# Substitutions in a nanobody against a DUF982 protein

The starting design is a 125-residue nanobody modelled against a mostly helical face of a DUF982 domain-containing protein from Mesorhizobium liriopis.

Target: MEHLSFHTPLVIFARDPSEVVLISTVAEALAFLFVRAQREDNRHWKAALESCRIAELGRGTTTAARSTFVAAIRQAGMLVDVNLAAI

Starting nanobody: DVQLVESGGGLVQPGGSLRLSCAASGRTISTYISGWFRQAPGKEREFVVAINRDGLKLDAVSLEGRFTISRDNAKNTVYLQINSLRPEDTAVYYCASANPSSGYGVTIVDYMDYWGQGTLVTVSS

Co-folded model of the target and the binder:
């Protein structure tokens, strides 16, 4: 689905379980955040959930959703590569 | 294992409301991600709503907020409230749940490990 695709896919090193995940769309990022949601005190995770949802509703941008998602993933120590498609 | 049994389906008028129930047996439903999906004749199963372990809720944007999930941990039951019913809401509705440790899905339907047998909702005038 080309709906709200990231211009550059993200490679995530997820934990619990440990795995490499490719995230290419707002919908995929949202599902990842939703399934693996943290407790209330994880501000980056909640901000990314909101930004992705706002983009889905047509009131935000894919760029903002991607940026907040990257911030949440980096804070959680799961970020592998933000420039996968560039290489 | 978790077993899921849906109930509450039936024939309703357009504009009406309906509440579906999903009784879970086995492990406590609050430790799982729970969701409702539906499948209309000739179509693929689609996401309706979900609730995660923390109580965060997510719904399909296309359904315009007419569908609400809730959970009663004391009864080990998940509910789907359907408001402003339309003929296009006619479908078999499925309850589903996922272990939080399911790792391979990228969409919410892909994460679901357990499925009920479904309950039919028919909307006609």
């Amino acid at each position: 689905m080309e709906h709200l695709s990231f211009h550059t896919p993200l490679v995530i090193f997820a934990r619990d379980p440990s795995e490499v995940v490719l995230i290419s769309t707002v919908a995929e990022a949202l599902a990842f955040l939703f399934v693996r949601a943290q407790r209330e005190d994880n501000r980056h995770w909640k901000a990314a959930l909101e930004s992705c949802r706002i983009a889905e509703l047509g009131r935000g941008t894919t760029t903002a959703a991607r940026s907040t998602f990257v911030a949440a993933i980096r804070q959680a120590g799961m970020l592998v590569d933000v420039n996968l498609a560039a290489i | 294992d978790v077993q899921l049994v849906e109930s509450g389906g039936g024939l309703v008028q357009p504009g009406g409301s309906l509440r579906l129930s999903c009784a879970a047996s086995g492990r406590t439903i609050s430790t799982y991600i729970s969701g409702w999906f539906r499948q209309a004749p000739g179509k693929e199963r689609e996401f309706v709503v979900a609730i995660n372990r923390d109580g965060l809720k997510l719904d399909a944007v296309s359904l315009e907020g007419r569908f609400t999930i809730s959970r009663d941990n004391a009864k080990n039951t998940v509910y789907l409230q359907i408001n402003s019913l339309r003929p296009e809401d006619t479908a078999v509705y499925y309850c589903a749940s996922a272990n939080p440790s399911s790792g391979y899905g990228v969409t919410i339907v892909d994460y679901m490990d357990y499925w009920g047998q479904g309950t039919l909702v028919t909307v006609s005038s």

Numbering is sequential along each chain, not an antibody scheme. The nanobody's A50, N52, L56 and L58 (CDR2) and I108 (CDR3) gather around target F34, while I33 (CDR1) and Y111 (CDR3) cover target V35. Nanobody D59 forms a salt bridge with target R53, and framework residue V61 rests on target E56 and L57.

All structures and binding effects here are computed estimates, not measurements. Each design is built from the best so far, the baseline, and compared with it.

## N52W + I108Y

The N52W + I108Y variant is predicted to bind far less tightly than the baseline. Both original residues lie against target F34, and N52 hydrogen-bonds to its backbone. The variant has no reliable placement. Larger rings may overcrowd this spot, though neither substitution can be blamed alone.

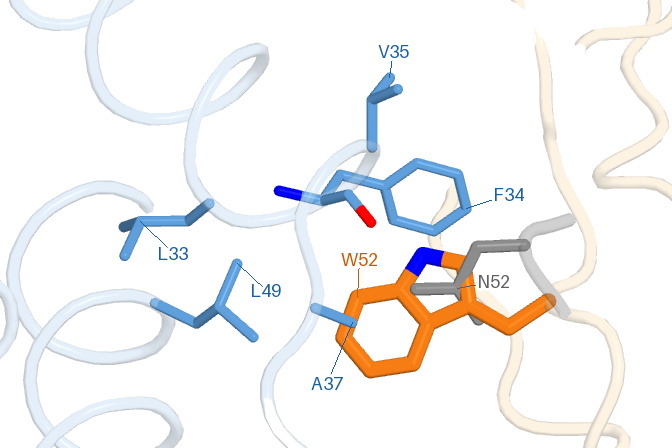
N52W, with the old side chain gray, the new one orange, and target L33, F34, V35, A37 and L49 blue. These views use one predicted model apiece and draw its polar contacts as dashes; the text counts only contacts that most of the models share.

## P100S

Let's talk about P100S: it leaves predicted binding about the same. Either residue at this CDR3 position only grazes target V35. Nanobody S101 gains contact with target R36, and G103 a backbone hydrogen bond to target E19, without evident benefit. Proline stays.

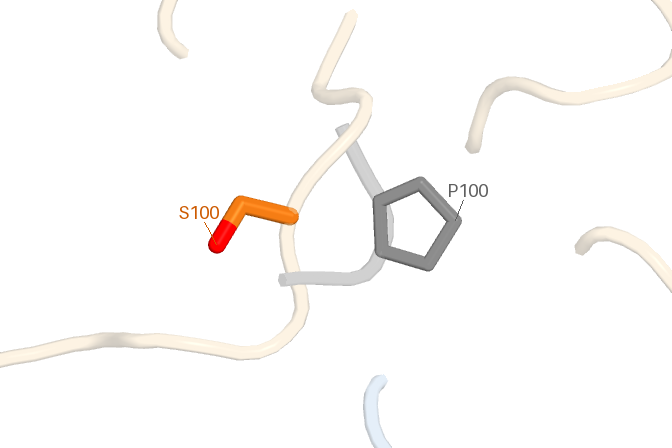
P100S, with no target residue close enough to draw.

## T28N

The prediction for T28N is essentially affinity-neutral. Neither side chain at this CDR1 position keeps contact with the target, which plausibly explains the indifference. The baseline is unchanged.

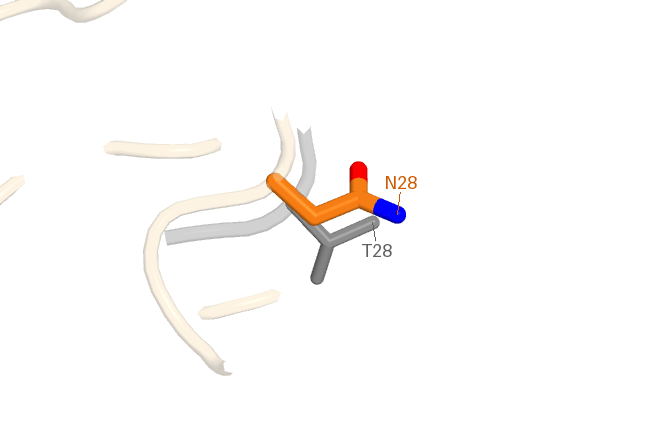
T28N, with no target residue in drawing range.

## L58W

L58W gives a predicted affinity gain and becomes the baseline. In CDR2, leucine touches target L30, F34 and R53. Tryptophan instead covers L30, A31 and F34, while nanobody I108 loses contact with target A31. The broad indole probably fits this hydrophobic helix face more fully.

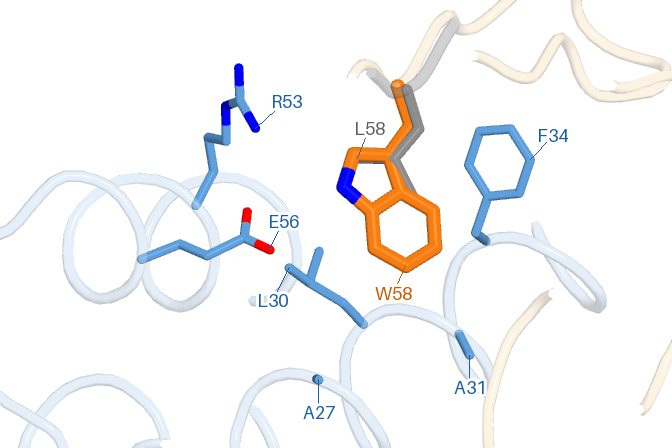
L58W beside target A27, L30, A31, F34, R53 and E56.

## D59M + S101Y

With D59M + S101Y applied, binding is expected to fall, so both are dropped. Methionine keeps the backbone hydrogen bond to target R53 but, being uncharged, loses the salt bridge. In CDR3, S101 skims target P17, and tyrosine merely skims P17 and R39. Nanobody Y104 also leaves target V21. The salt bridge is a plausible cause, but is not tested alone.

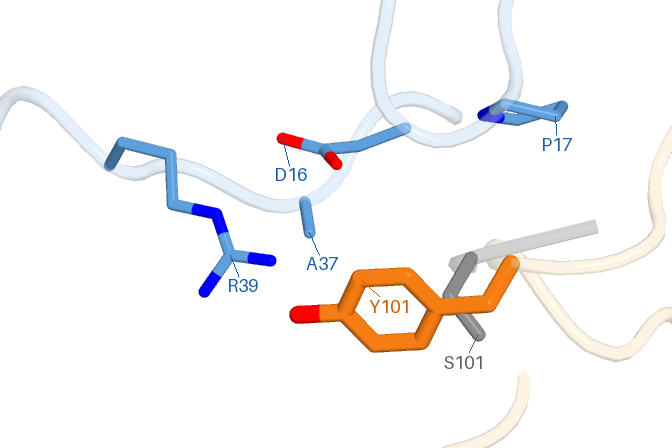
S101Y near target D16, P17, A37 and R39.

## N52I + Y111L

N52I + Y111L makes predicted binding much weaker, with no dependable bound arrangement. In the baseline, Y111 lies on target A31 and V35 and hydrogen-bonds to R36. Leucine lacks its ring and hydroxyl, and isoleucine has no amide to replace N52's bond to the target F34 backbone. Either loss could matter.

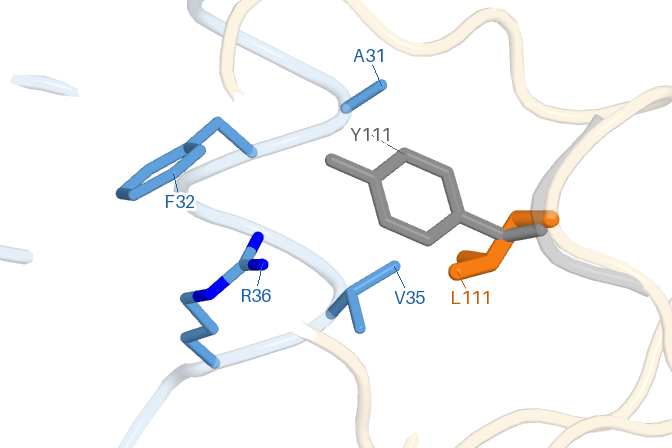
Y111L laid onto the earlier design's pose, with target A31, F32, V35 and R36.

## S101D + Y111F

The S101D + Y111F variant is modelled to bind about as tightly as the baseline, which stays. F111 retains target V35 but gives up A31 and the R36 hydrogen bond. D101 gains a backbone hydrogen bond to target R15, and Y104 loses target V21. The hydroxyl at 111 may be dispensable, or the changes may offset each other.

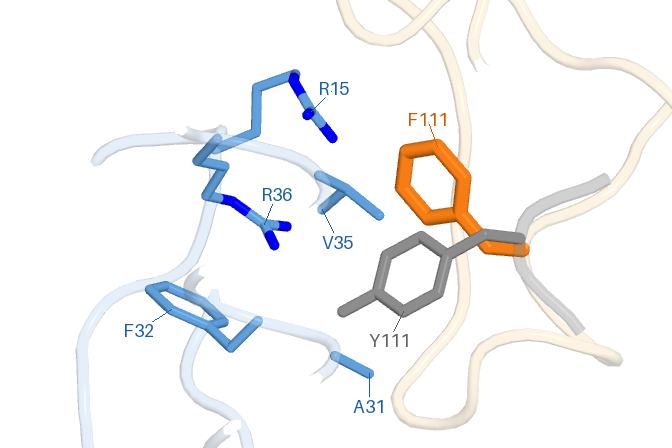
Y111F with target R15, A31, F32, V35 and R36.

## S101I + T107I

Consider S101I + T107I: it hurts predicted binding and is not kept. Position 101 still only brushes target P17, and 107 goes from brushing target A31 to brushing E28 and A31. Y104 again loses target V21. These CDR3 isoleucines may add hydrophobic surface with little to bury it against.

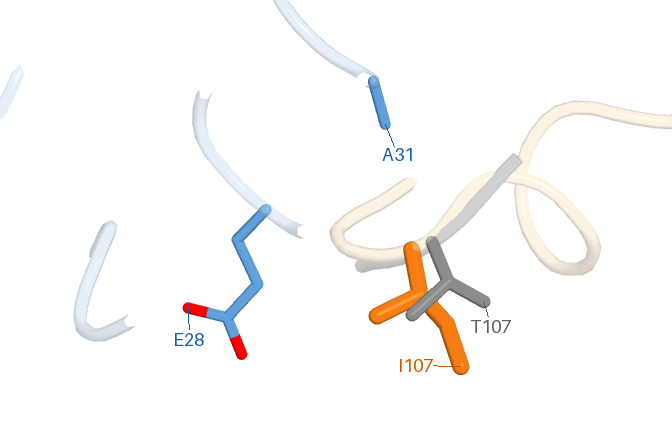
T107I near target E28 and A31.

## A50W + W58I

The computed verdict on A50W + W58I is strongly affinity-reducing. Both original residues contact target F34, with W58 also covering L30 and A31, and the variant cannot be placed with confidence. Position 50 may lack room for tryptophan, while isoleucine probably covers less of the helix.

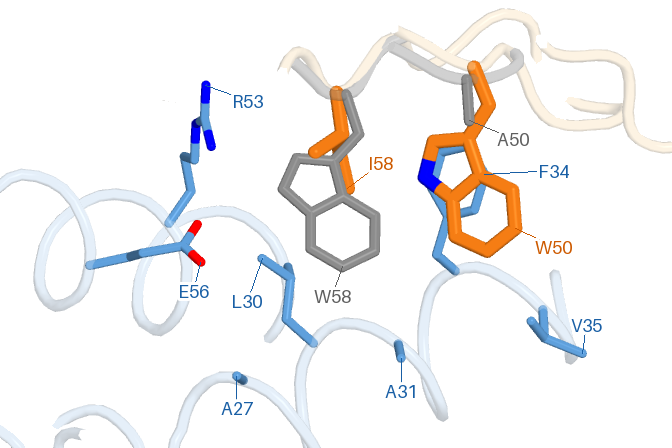
A50W + W58I with target residues including L30, A31, F34 and V35.

## V109T

V109T comes out near parity in predicted affinity, and valine stays. Neither residue at this CDR3 position steadily touches the target. Nanobody Y104 loses target V21 here too, suggesting that this contact is worth little.

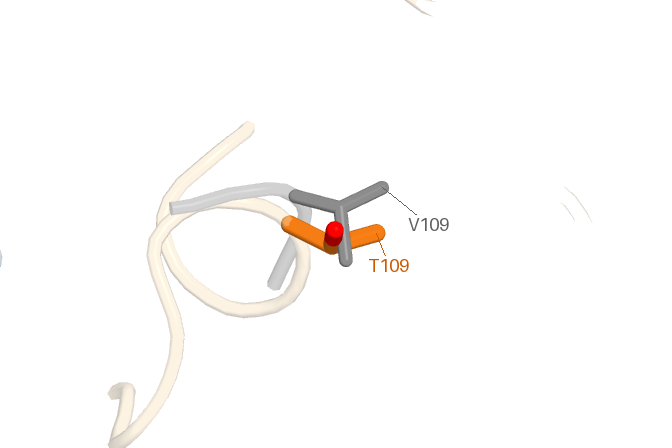
V109T, with no target residue near enough to show.

## W58L + V106I

With W58L + V106I applied, predicted binding is reduced, and the baseline holds. Leucine trades target A31 for R53, and nanobody I108 regains A31. V106 rests on target E28, whereas I106 only grazes E28 and A31. Given the earlier result for L58W alone, losing the indole is the likelier cause.

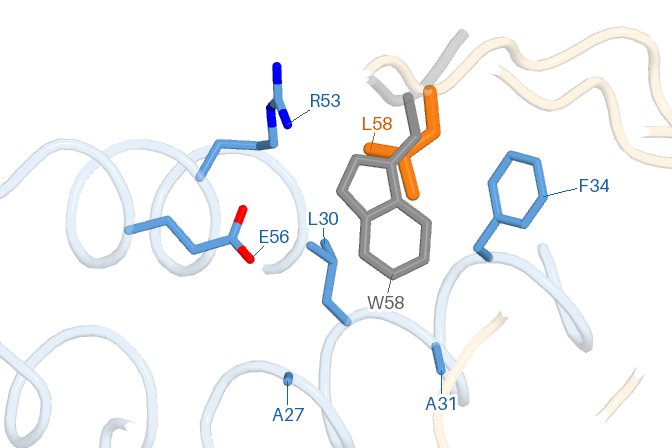
W58L beside target A27, L30, A31, F34, R53 and E56.

## Y104G + D110G

Y104G + D110G makes modelled binding stronger, and both join the baseline. Y104 lies against target E19 and V21, whereas G104 makes a backbone hydrogen bond to E19. Position 110 has no lasting contact either way. Glycine may let CDR3 adopt a more suitable backbone shape, but the two contributions cannot be separated.

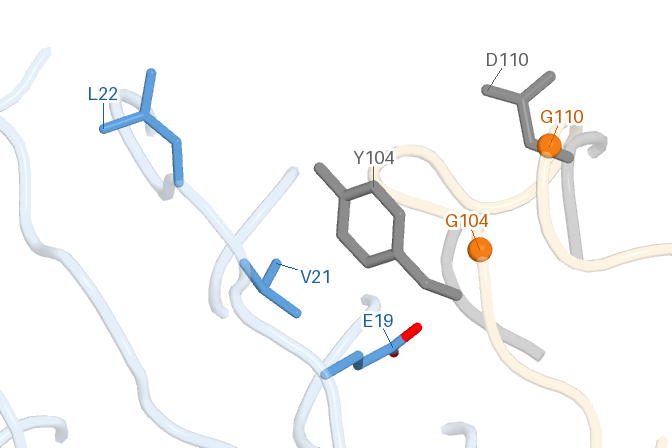
Y104G + D110G with target E19, V21 and L22.

## I51L + V106I

The I51L + V106I variant is expected to bind about as tightly as the baseline and is not adopted. Position 51 in CDR2 still just brushes target F34, and 106 still sits on target E28. Both conservative substitutions seem tolerated, which further implicates W58L in the earlier pair.

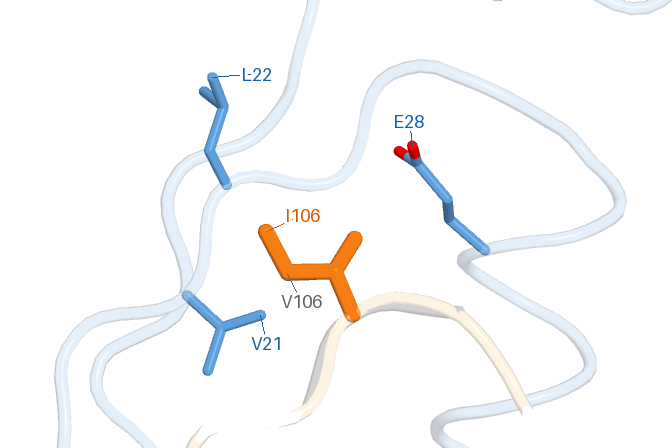
V106I with target V21, L22 and E28.

## I33R + G104S

Now take I33R + G104S: it badly hurts predicted binding, leaving no trustworthy pose. In the baseline, I33 contacts target F34 and V35, and G104 bonds to target E19. Arginine would bring a charge to a hydrophobic patch, and serine might restrict the loop. Either could contribute.

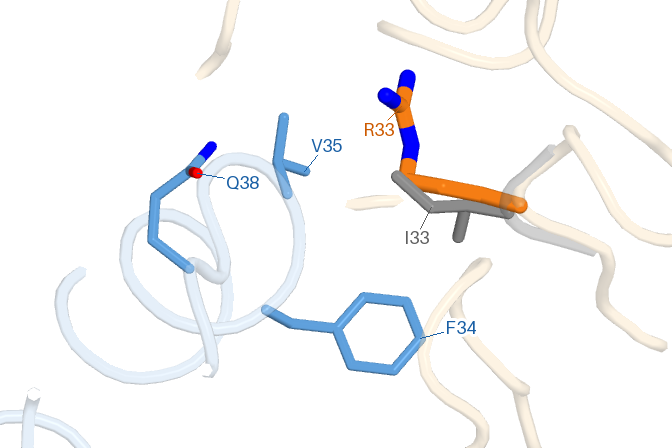
I33R beside target F34, V35 and Q38.

## I33V + Y111M

I33V + Y111M is computed to be roughly affinity-neutral, so the baseline stands. V33 keeps target F34 and V35, and M111 keeps target A31 and V35, suggesting that other hydrophobic side chains can serve here. Nanobody N52 loses its hydrogen bond to target F34, so that bond alone is unlikely to explain the large losses in designs that replace N52.

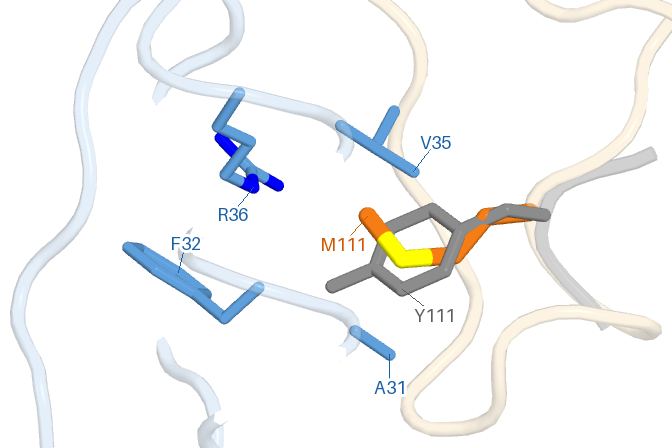
Y111M with target A31, F32, V35 and R36.

## T28D + D113R

T28D + D113R yields a predicted affinity gain and is carried forward. Neither position, in CDR1 and CDR3 respectively, holds a target contact before or after, although nanobody P100 now settles against target V35. An indirect effect on loop shape is possible, but the contacts do not establish a cause.

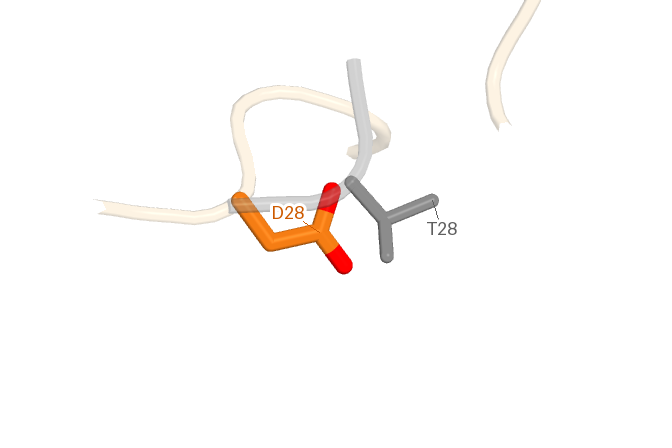
T28D, with no target residue close enough to appear.

## N52D + D54L

With N52D + D54L applied, expected binding drops sharply, and no convincing complex emerges. N52 touches target F34 and bonds to its backbone, while D54 skims target A37 and Q38. Aspartate resembles asparagine in size but is charged and lacks its hydrogen-bond donor, which may suit this site poorly. D54L could also contribute.

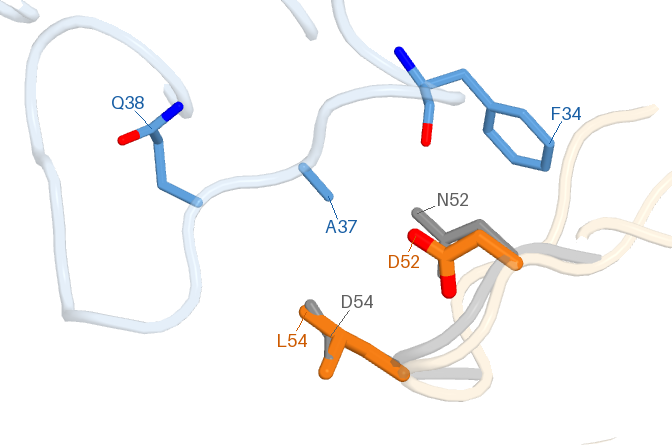
N52D + D54L laid onto the earlier design's pose, with target F34, A37 and Q38.

## L56S + Y111R

L56S + Y111R makes predicted binding weaker and is set aside. The nanobody docks differently: S56 loses leucine's contacts with target F34 and L49, and R111 leaves target A31 and V35 for a salt bridge with E19. The new charge pair apparently cannot repay the lost hydrophobic packing.

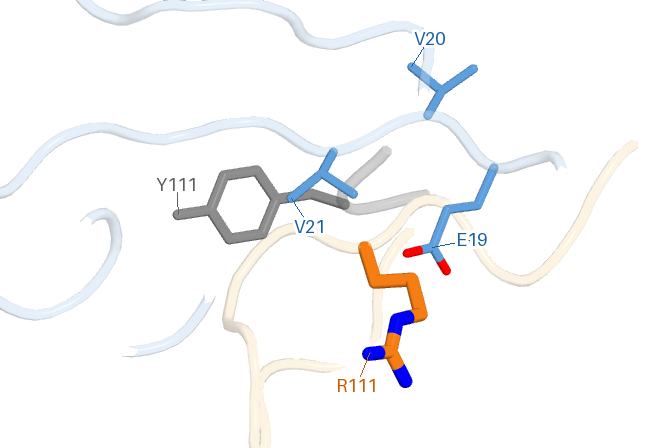
Y111R with target E19, V20 and V21, the old binder laid onto the new pose.

## The final design and what this target wants

The best design carries T28D + L58W + Y104G + D110G + D113R. It has a confidently modelled interface and is predicted to bind far better than the start.

Final nanobody: DVQLVESGGGLVQPGGSLRLSCAASGRDISTYISGWFRQAPGKEREFVVAINRDGLKWDAVSLEGRFTISRDNAKNTVYLQINSLRPEDTAVYYCASANPSSGGGVTIVGYMRYWGQGTLVTVSS

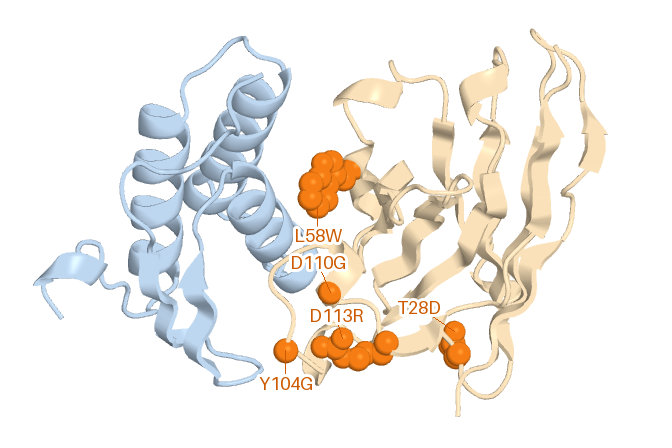
The whole final complex, with the target pale blue, the nanobody pale orange and side chains that differ from the start as orange spheres.

The predictions favor hydrophobic cover over target L30, A31, F34 and V35. On the nanobody, that means tryptophan at 58, which in the final model also hydrogen-bonds to target E56, and nonpolar packing from 33, 56, 108 and 111. They also favor keeping a small residue at 50, asparagine at 52 and an acid at 59 facing target R53, although this evidence comes from paired substitutions. Glycines at 104 and 110 are favored as a pair, as is D28 with R113.

The things to avoid, by the same predictions, are extra bulk at nanobody 50, 52 or 108, charged or small polar replacements in the packing around target F34 and V35, and larger hydrophobic residues at CDR3 positions that hardly reach the target.